Interviewer: The target is a DUF86 domain-containing protein from unclassified Prevotella.

Target sequence: MREPLKDKNRLEHIVSAIDIILDRAAGMSLEELTADRMLYGGIVYHTMIIGEAAYKLSQEFVTTHPETPWVKIADMRHHLVHGYYQVDAHIVWLVIQNNLRPLREQVSRYLSETDWEEWEKQKFTPQTNPNRK

Starting minibinder: QPISEAHAQWARIILLLLYRRFREEGGRSDAAFERRLRDYDEPQGEEAVFRYARRLFRIYRDRGLSPEEAVDASFELPRQ

Designer: Every structure and binding outcome here is a computed prediction, not a measurement.

Interviewer: Is the effect of the binder substitutions L18R, R20F and E24K on affinity positive, negative or null?

Designer: Strongly negative, as predicted, with no reliable pose. In the binder's first helix, Leu18 grazes target His79, Arg20 rests on target Val87, and Glu24 hydrogen-bonds to target Tyr84's backbone. All three change together, so none can be singled out.

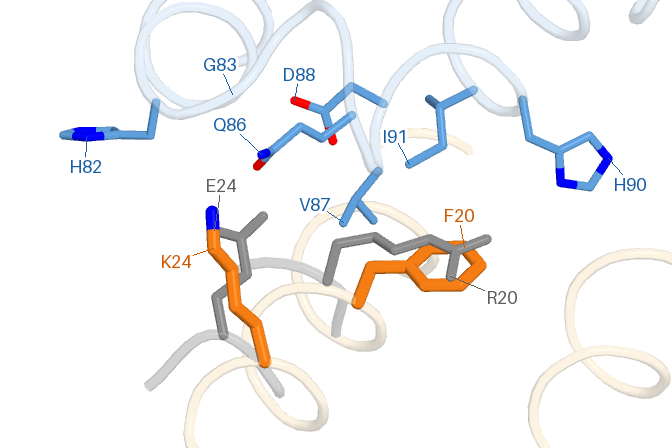
E24K and R20F near target Val87 and Asp88, with old side chains gray, new ones orange and target residues blue. Here and below, any dashes link polar atoms that lie close in one sampled model; some don't hold up in repeat predictions, and the text doesn't count them.

Interviewer: Is the A6G, L17M, E46S variant going to bind worse?

Designer: Yes, far worse in the model, which cannot place it confidently. Binder Leu17 sits against target Met76, His79 and Ile91, and methionine may fit less snugly. Serine also cannot keep binder Glu46's salt bridge to target Lys72, and glycine may loosen the helix.

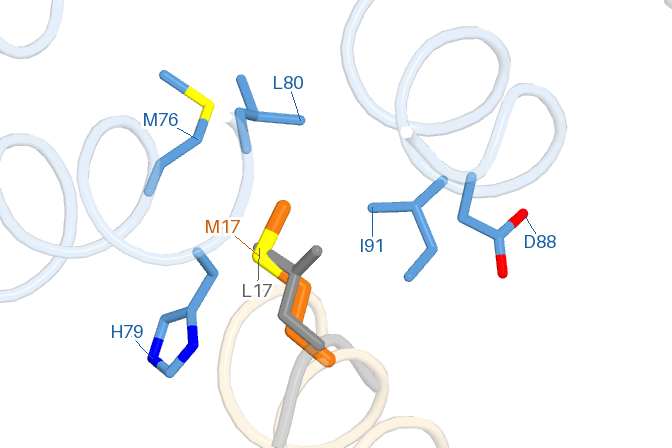
L17M beside target Met76, His79 and Ile91.

Interviewer: Do Q9F and L17V disrupt association?

Designer: Yes, severely: the prediction gives no dependable pose. Valine may be too short for binder Leu17's hydrophobic patch. Binder Gln9 bonds to target Asn99 through its backbone, so phenylalanine's effect is harder to read.

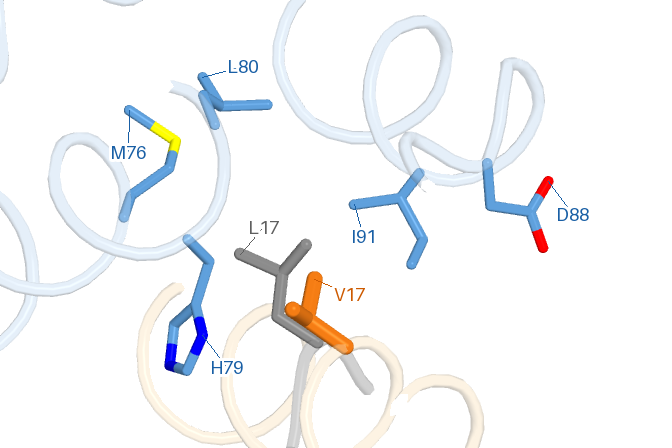
L17V beside target Met76, His79 and Ile91.

Interviewer: Would A6V with R20T bind better or worse than the working design?

Designer: Much worse, by prediction, with the placement uncertain. Binder Ala6 lightly brushes target Glu67, Pro69 and Gln106, and threonine may not reach target Val87 as binder Arg20 does. Both new residues are beta-branched, which helices tend to disfavor.

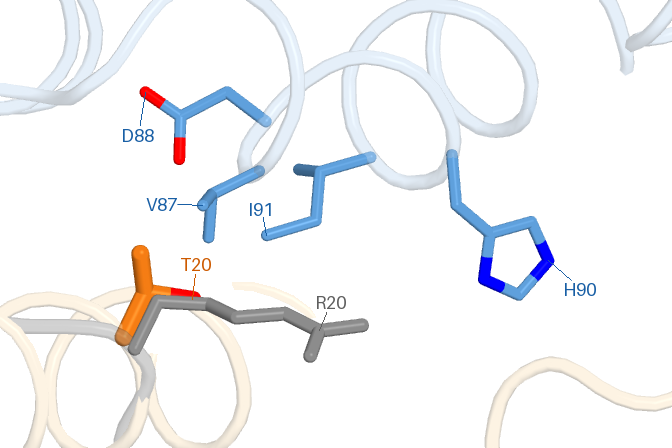
R20T overlaid near target Val87 and Asp88.

Interviewer: Would F50Q and E68L help or hurt?

Designer: They are predicted to hurt. Phe50, in the binder's third helix, lies against target Lys72, and glutamine gives up that contact. Binder position 68 makes no lasting contact either way. Elsewhere, binder Arg21 loses its bonds to target His79 and Asp88.

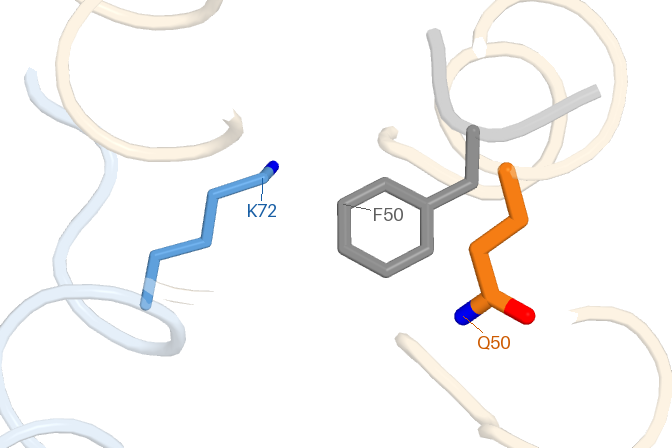
F50Q beside target Lys72.

Interviewer: What effect do H7Q, I13W and E46L have on affinity?

Designer: A large negative one in the model, leaving no trustworthy pose. Tryptophan may crowd binder Ile13's place against target Ile91, Val95 and Asn99. The variant also removes binder His7's ring from target Pro69, along with the charge that pairs with target Lys72.

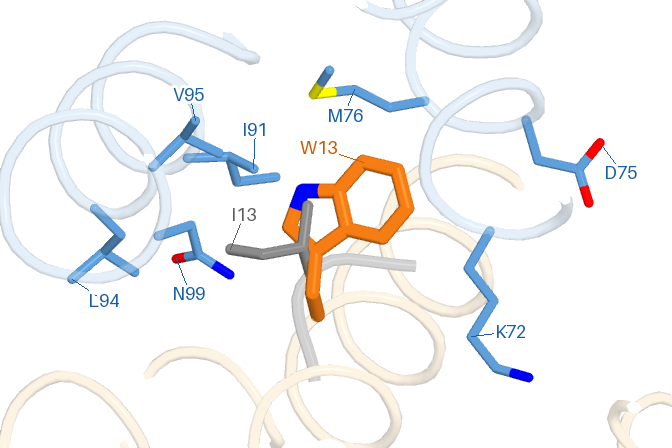
I13W overlaid near target Ile91, Val95 and Asn99.

Interviewer: Is the D41Y, F75R variant going to bind worse?

Designer: No, it is predicted to bind better, and it becomes the working design. Neither old residue holds a steady contact. Now Tyr41, in the binder's second helix, lies against target Lys72, while binder Arg75 just grazes target Asn98. A ring against lysine's long hydrocarbon stem plausibly helps, but other contacts shift too: binder Arg20 gains a salt bridge to target Asp88, and binder Ile13 and Ile14 lose some packing.

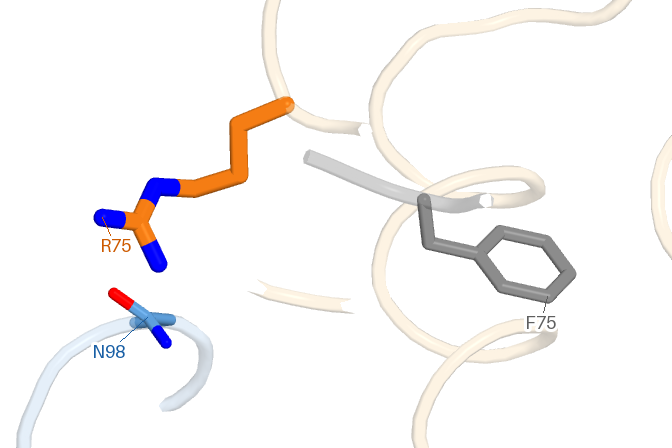
F75R overlaid near target Asn98.

Interviewer: Do W10M and E68S disrupt association?

Designer: Yes, badly in the prediction, which finds no convincing pose. Binder Trp10 spans target Pro69, Lys72, Ile73, Met76 and Asn99, a surface that methionine probably cannot cover. Binder Glu68, which now rests on target His90, is shortened too.

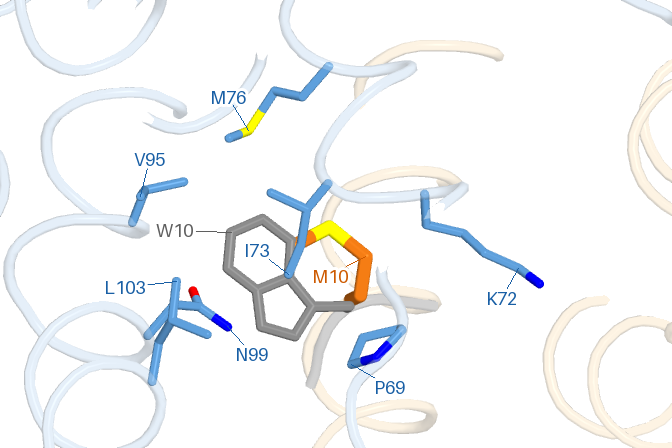
W10M among target Pro69, Lys72, Ile73 and Met76.

Interviewer: Would I14L with E24K bind better or worse?

Designer: Neither; predicted binding is about the same, so the working design stays. Binder Leu14 keeps isoleucine's contact with target Lys72 but loses target Asp75. Binder position 24 has no persistent contact before or after, which may explain why reversing its charge is tolerated.

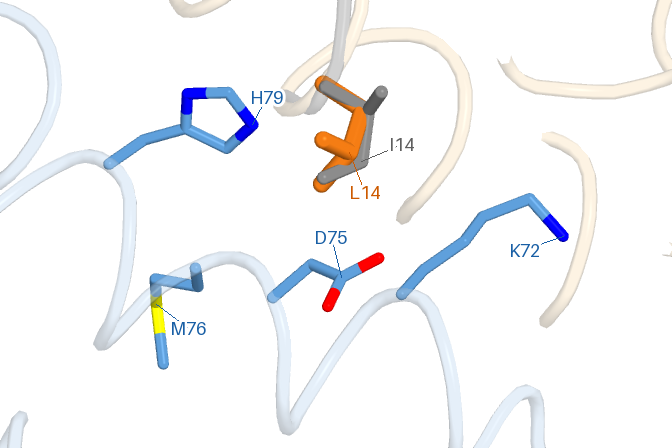
I14L beside target Lys72 and Asp75.

Interviewer: Would A6L, W10H and L17Y help or hurt?

Designer: They hurt greatly in the model, and the pose becomes unreliable. Histidine is smaller and more polar than binder Trp10, while tyrosine brings bulk and a hydroxyl into binder Leu17's patch. Leucine also enlarges position 6. Any of these could contribute.

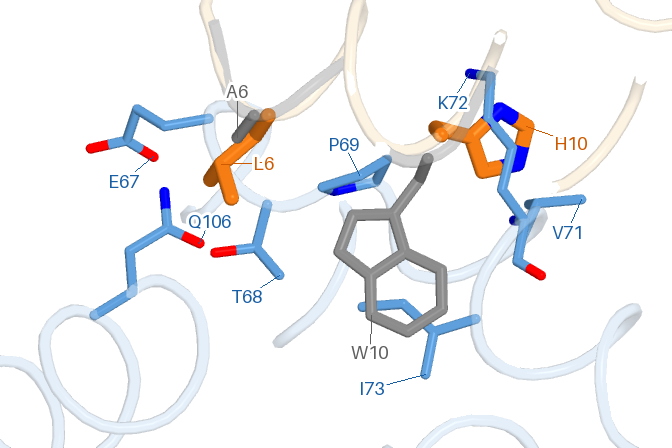
W10H and A6L overlaid near target Pro69, Lys72 and Gln106.

Interviewer: Is the effect of H7Y and Q44M positive, negative or null?

Designer: Positive for predicted affinity, so both carry forward. Binder Tyr7 retains histidine's hydrogen bond to target Pro66's backbone and its contact with Pro69. It drops a hydrogen bond to target Lys72 but adds packing on Thr68. Binder Met44 meets target Val71 as glutamine does, perhaps as a better hydrophobic match. Binder Gln9 and Ile13 also gain contacts with target Asn98 and Leu94, respectively.

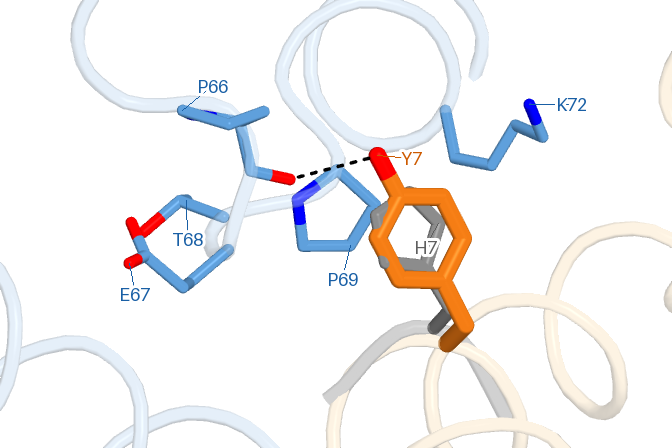
H7Y beside target Pro66, Thr68 and Pro69.

Interviewer: Is the I14V, E24R, E46L variant going to bind worse?

Designer: Yes, much worse by prediction, without a credible pose. Valine shortens binder Ile14 against target Lys72, and arginine replaces binder Glu24, now touching target Tyr84. Leucine again removes binder Glu46's salt bridge, a recurring suspect but never an isolated one.

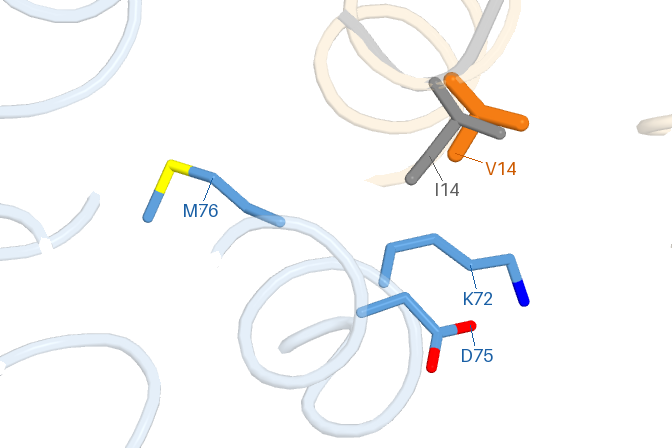
I14V overlaid near target Lys72, Asp75 and Met76.

Interviewer: Do A6S, R20K and V49E disrupt association?

Designer: No, they are predicted to promote it, and all three enter the working design. Binder Ser6 turns alanine's glancing contact into a hydrogen bond with target Gln106. Binder Lys20 still lies against target Asp88, though without arginine's salt bridge, and binder Arg21 gains a hydrogen bond to target His82. Binder position 49 stays without a steady partner. The new hydrogen bonds may account for the gain.

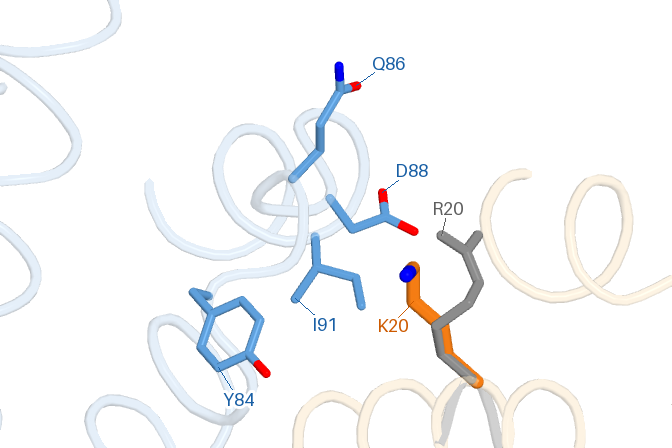
R20K near target Asp88 and Ile91.

Interviewer: Would I14M with P43A bind better or worse?

Designer: Worse, the model predicts. Binder Met14 reaches target Asp75 as well as Lys72, and binder Glu49 gains a salt bridge to that lysine, but binder Trp10 loses contact with it. Binder position 43 has no stable contact either way. The additions apparently do not compensate.

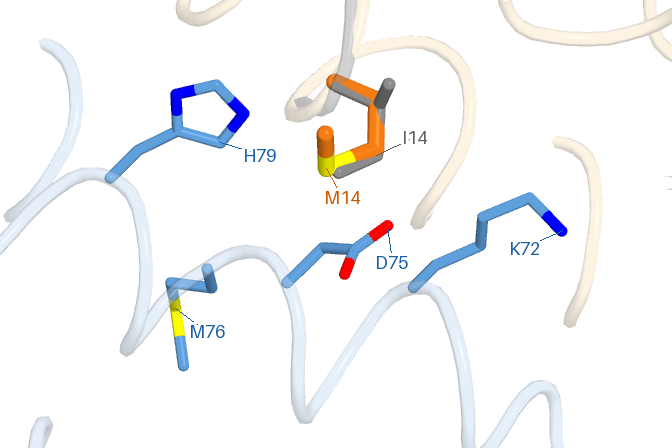
I14M beside target Lys72 and Asp75.

Interviewer: Would Y7R with I14M help or hurt?

Designer: The prediction is that they hurt. Binder Arg7 keeps the bond to target Pro66 but loses Thr68, and its positive charge near target Lys72 probably costs something. Binder Met14 again reaches target Asp75. Binder Trp10 loses target Lys72 and binder Arg21 loses target His82, although binder Asp72 gains a hydrogen bond to target His90.

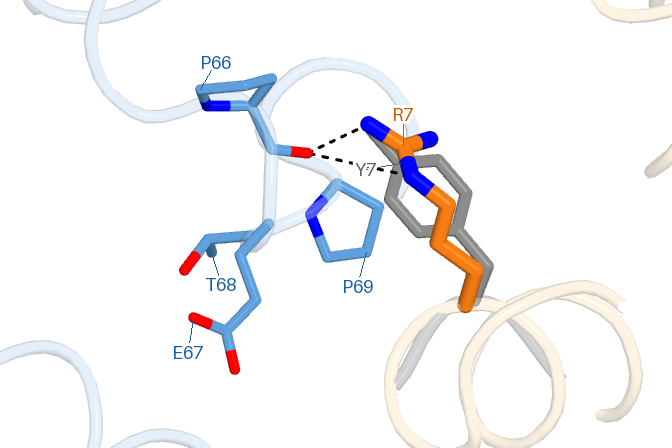
Y7R beside target Pro66, Thr68 and Pro69.

Interviewer: What effect do Y7R, I14M and P43A have together?

Designer: A strongly negative one on predicted affinity. The like charges and lost contacts of the previous step recur. Adding P43A appears to deepen the loss, though that binder position holds no steady contact, so the reason is unclear.

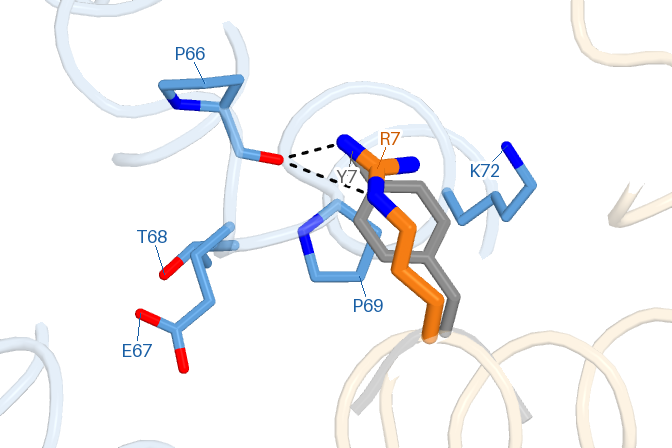
Y7R near target Pro66, Pro69 and Lys72.

Interviewer: Is the S6H, M44W variant going to bind worse?

Designer: Yes, far worse in the model. Binder His6 keeps the bond to target Gln106 and adds contact with Pro102, while binder Trp44 stays on target Val71. Yet binder Trp10 loses target Lys72, and binder Arg21 loses target His82. The bulkier side chains may shift the binder's seating.

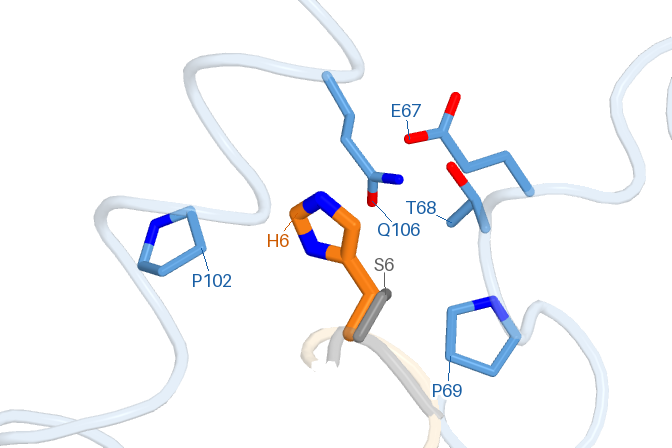
S6H beside target Pro102 and Gln106.

Interviewer: Which design comes out best overall?

Designer: The one carrying A6S, H7Y, R20K, D41Y, Q44M, V49E and F75R. It has a confident modelled interface and is predicted to bind far better than the start.

Final sequence: QPISESYAQWARIILLLLYKRFREEGGRSDAAFERRLRDYYEPMGEEAEFRYARRLFRIYRDRGLSPEEAVDASRELPRQ

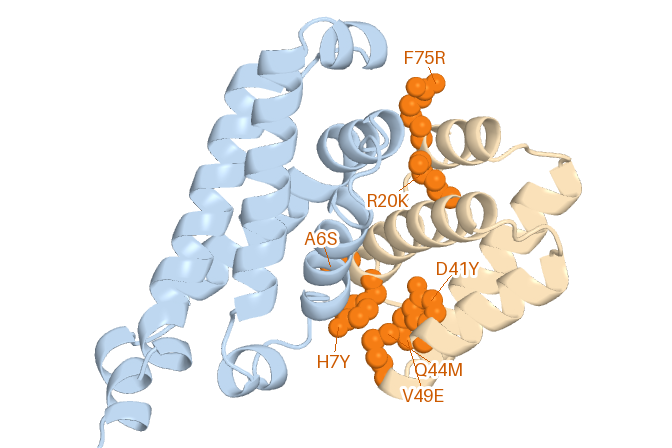
The final complex, with the target pale blue, the binder pale orange and side chains that differ from the start as orange spheres.

Interviewer: What does this target want from a binder?

Designer: The predictions favor a hydrophobic face on the binder's first helix: large, aromatic Trp10 against target Pro69, Ile73 and Met76, with aliphatic Ile13, Leu16 and Leu17 along target Val95, Ile91 and Met76. Position 14 appears to accept isoleucine or leucine. Around target Lys72, they favor the binder's Tyr40 and Tyr41 rings and acidic Glu46, with Tyr40 also bonding to target Asp75.

At the edges, they favor small, polar Ser6 for target Gln106, aromatic Tyr7 for the target's Pro66 loop, flexible Met44 for target Val71, and long, basic Lys20 and Arg21 near target Asp88 and His82.

They argue against shrinking binder Trp10, replacing Leu17, removing Glu46's charge, putting arginine at position 7, or adding bulk at 6, 13 and 44. Since the substitutions come in groups, these preferences are inferences about each position.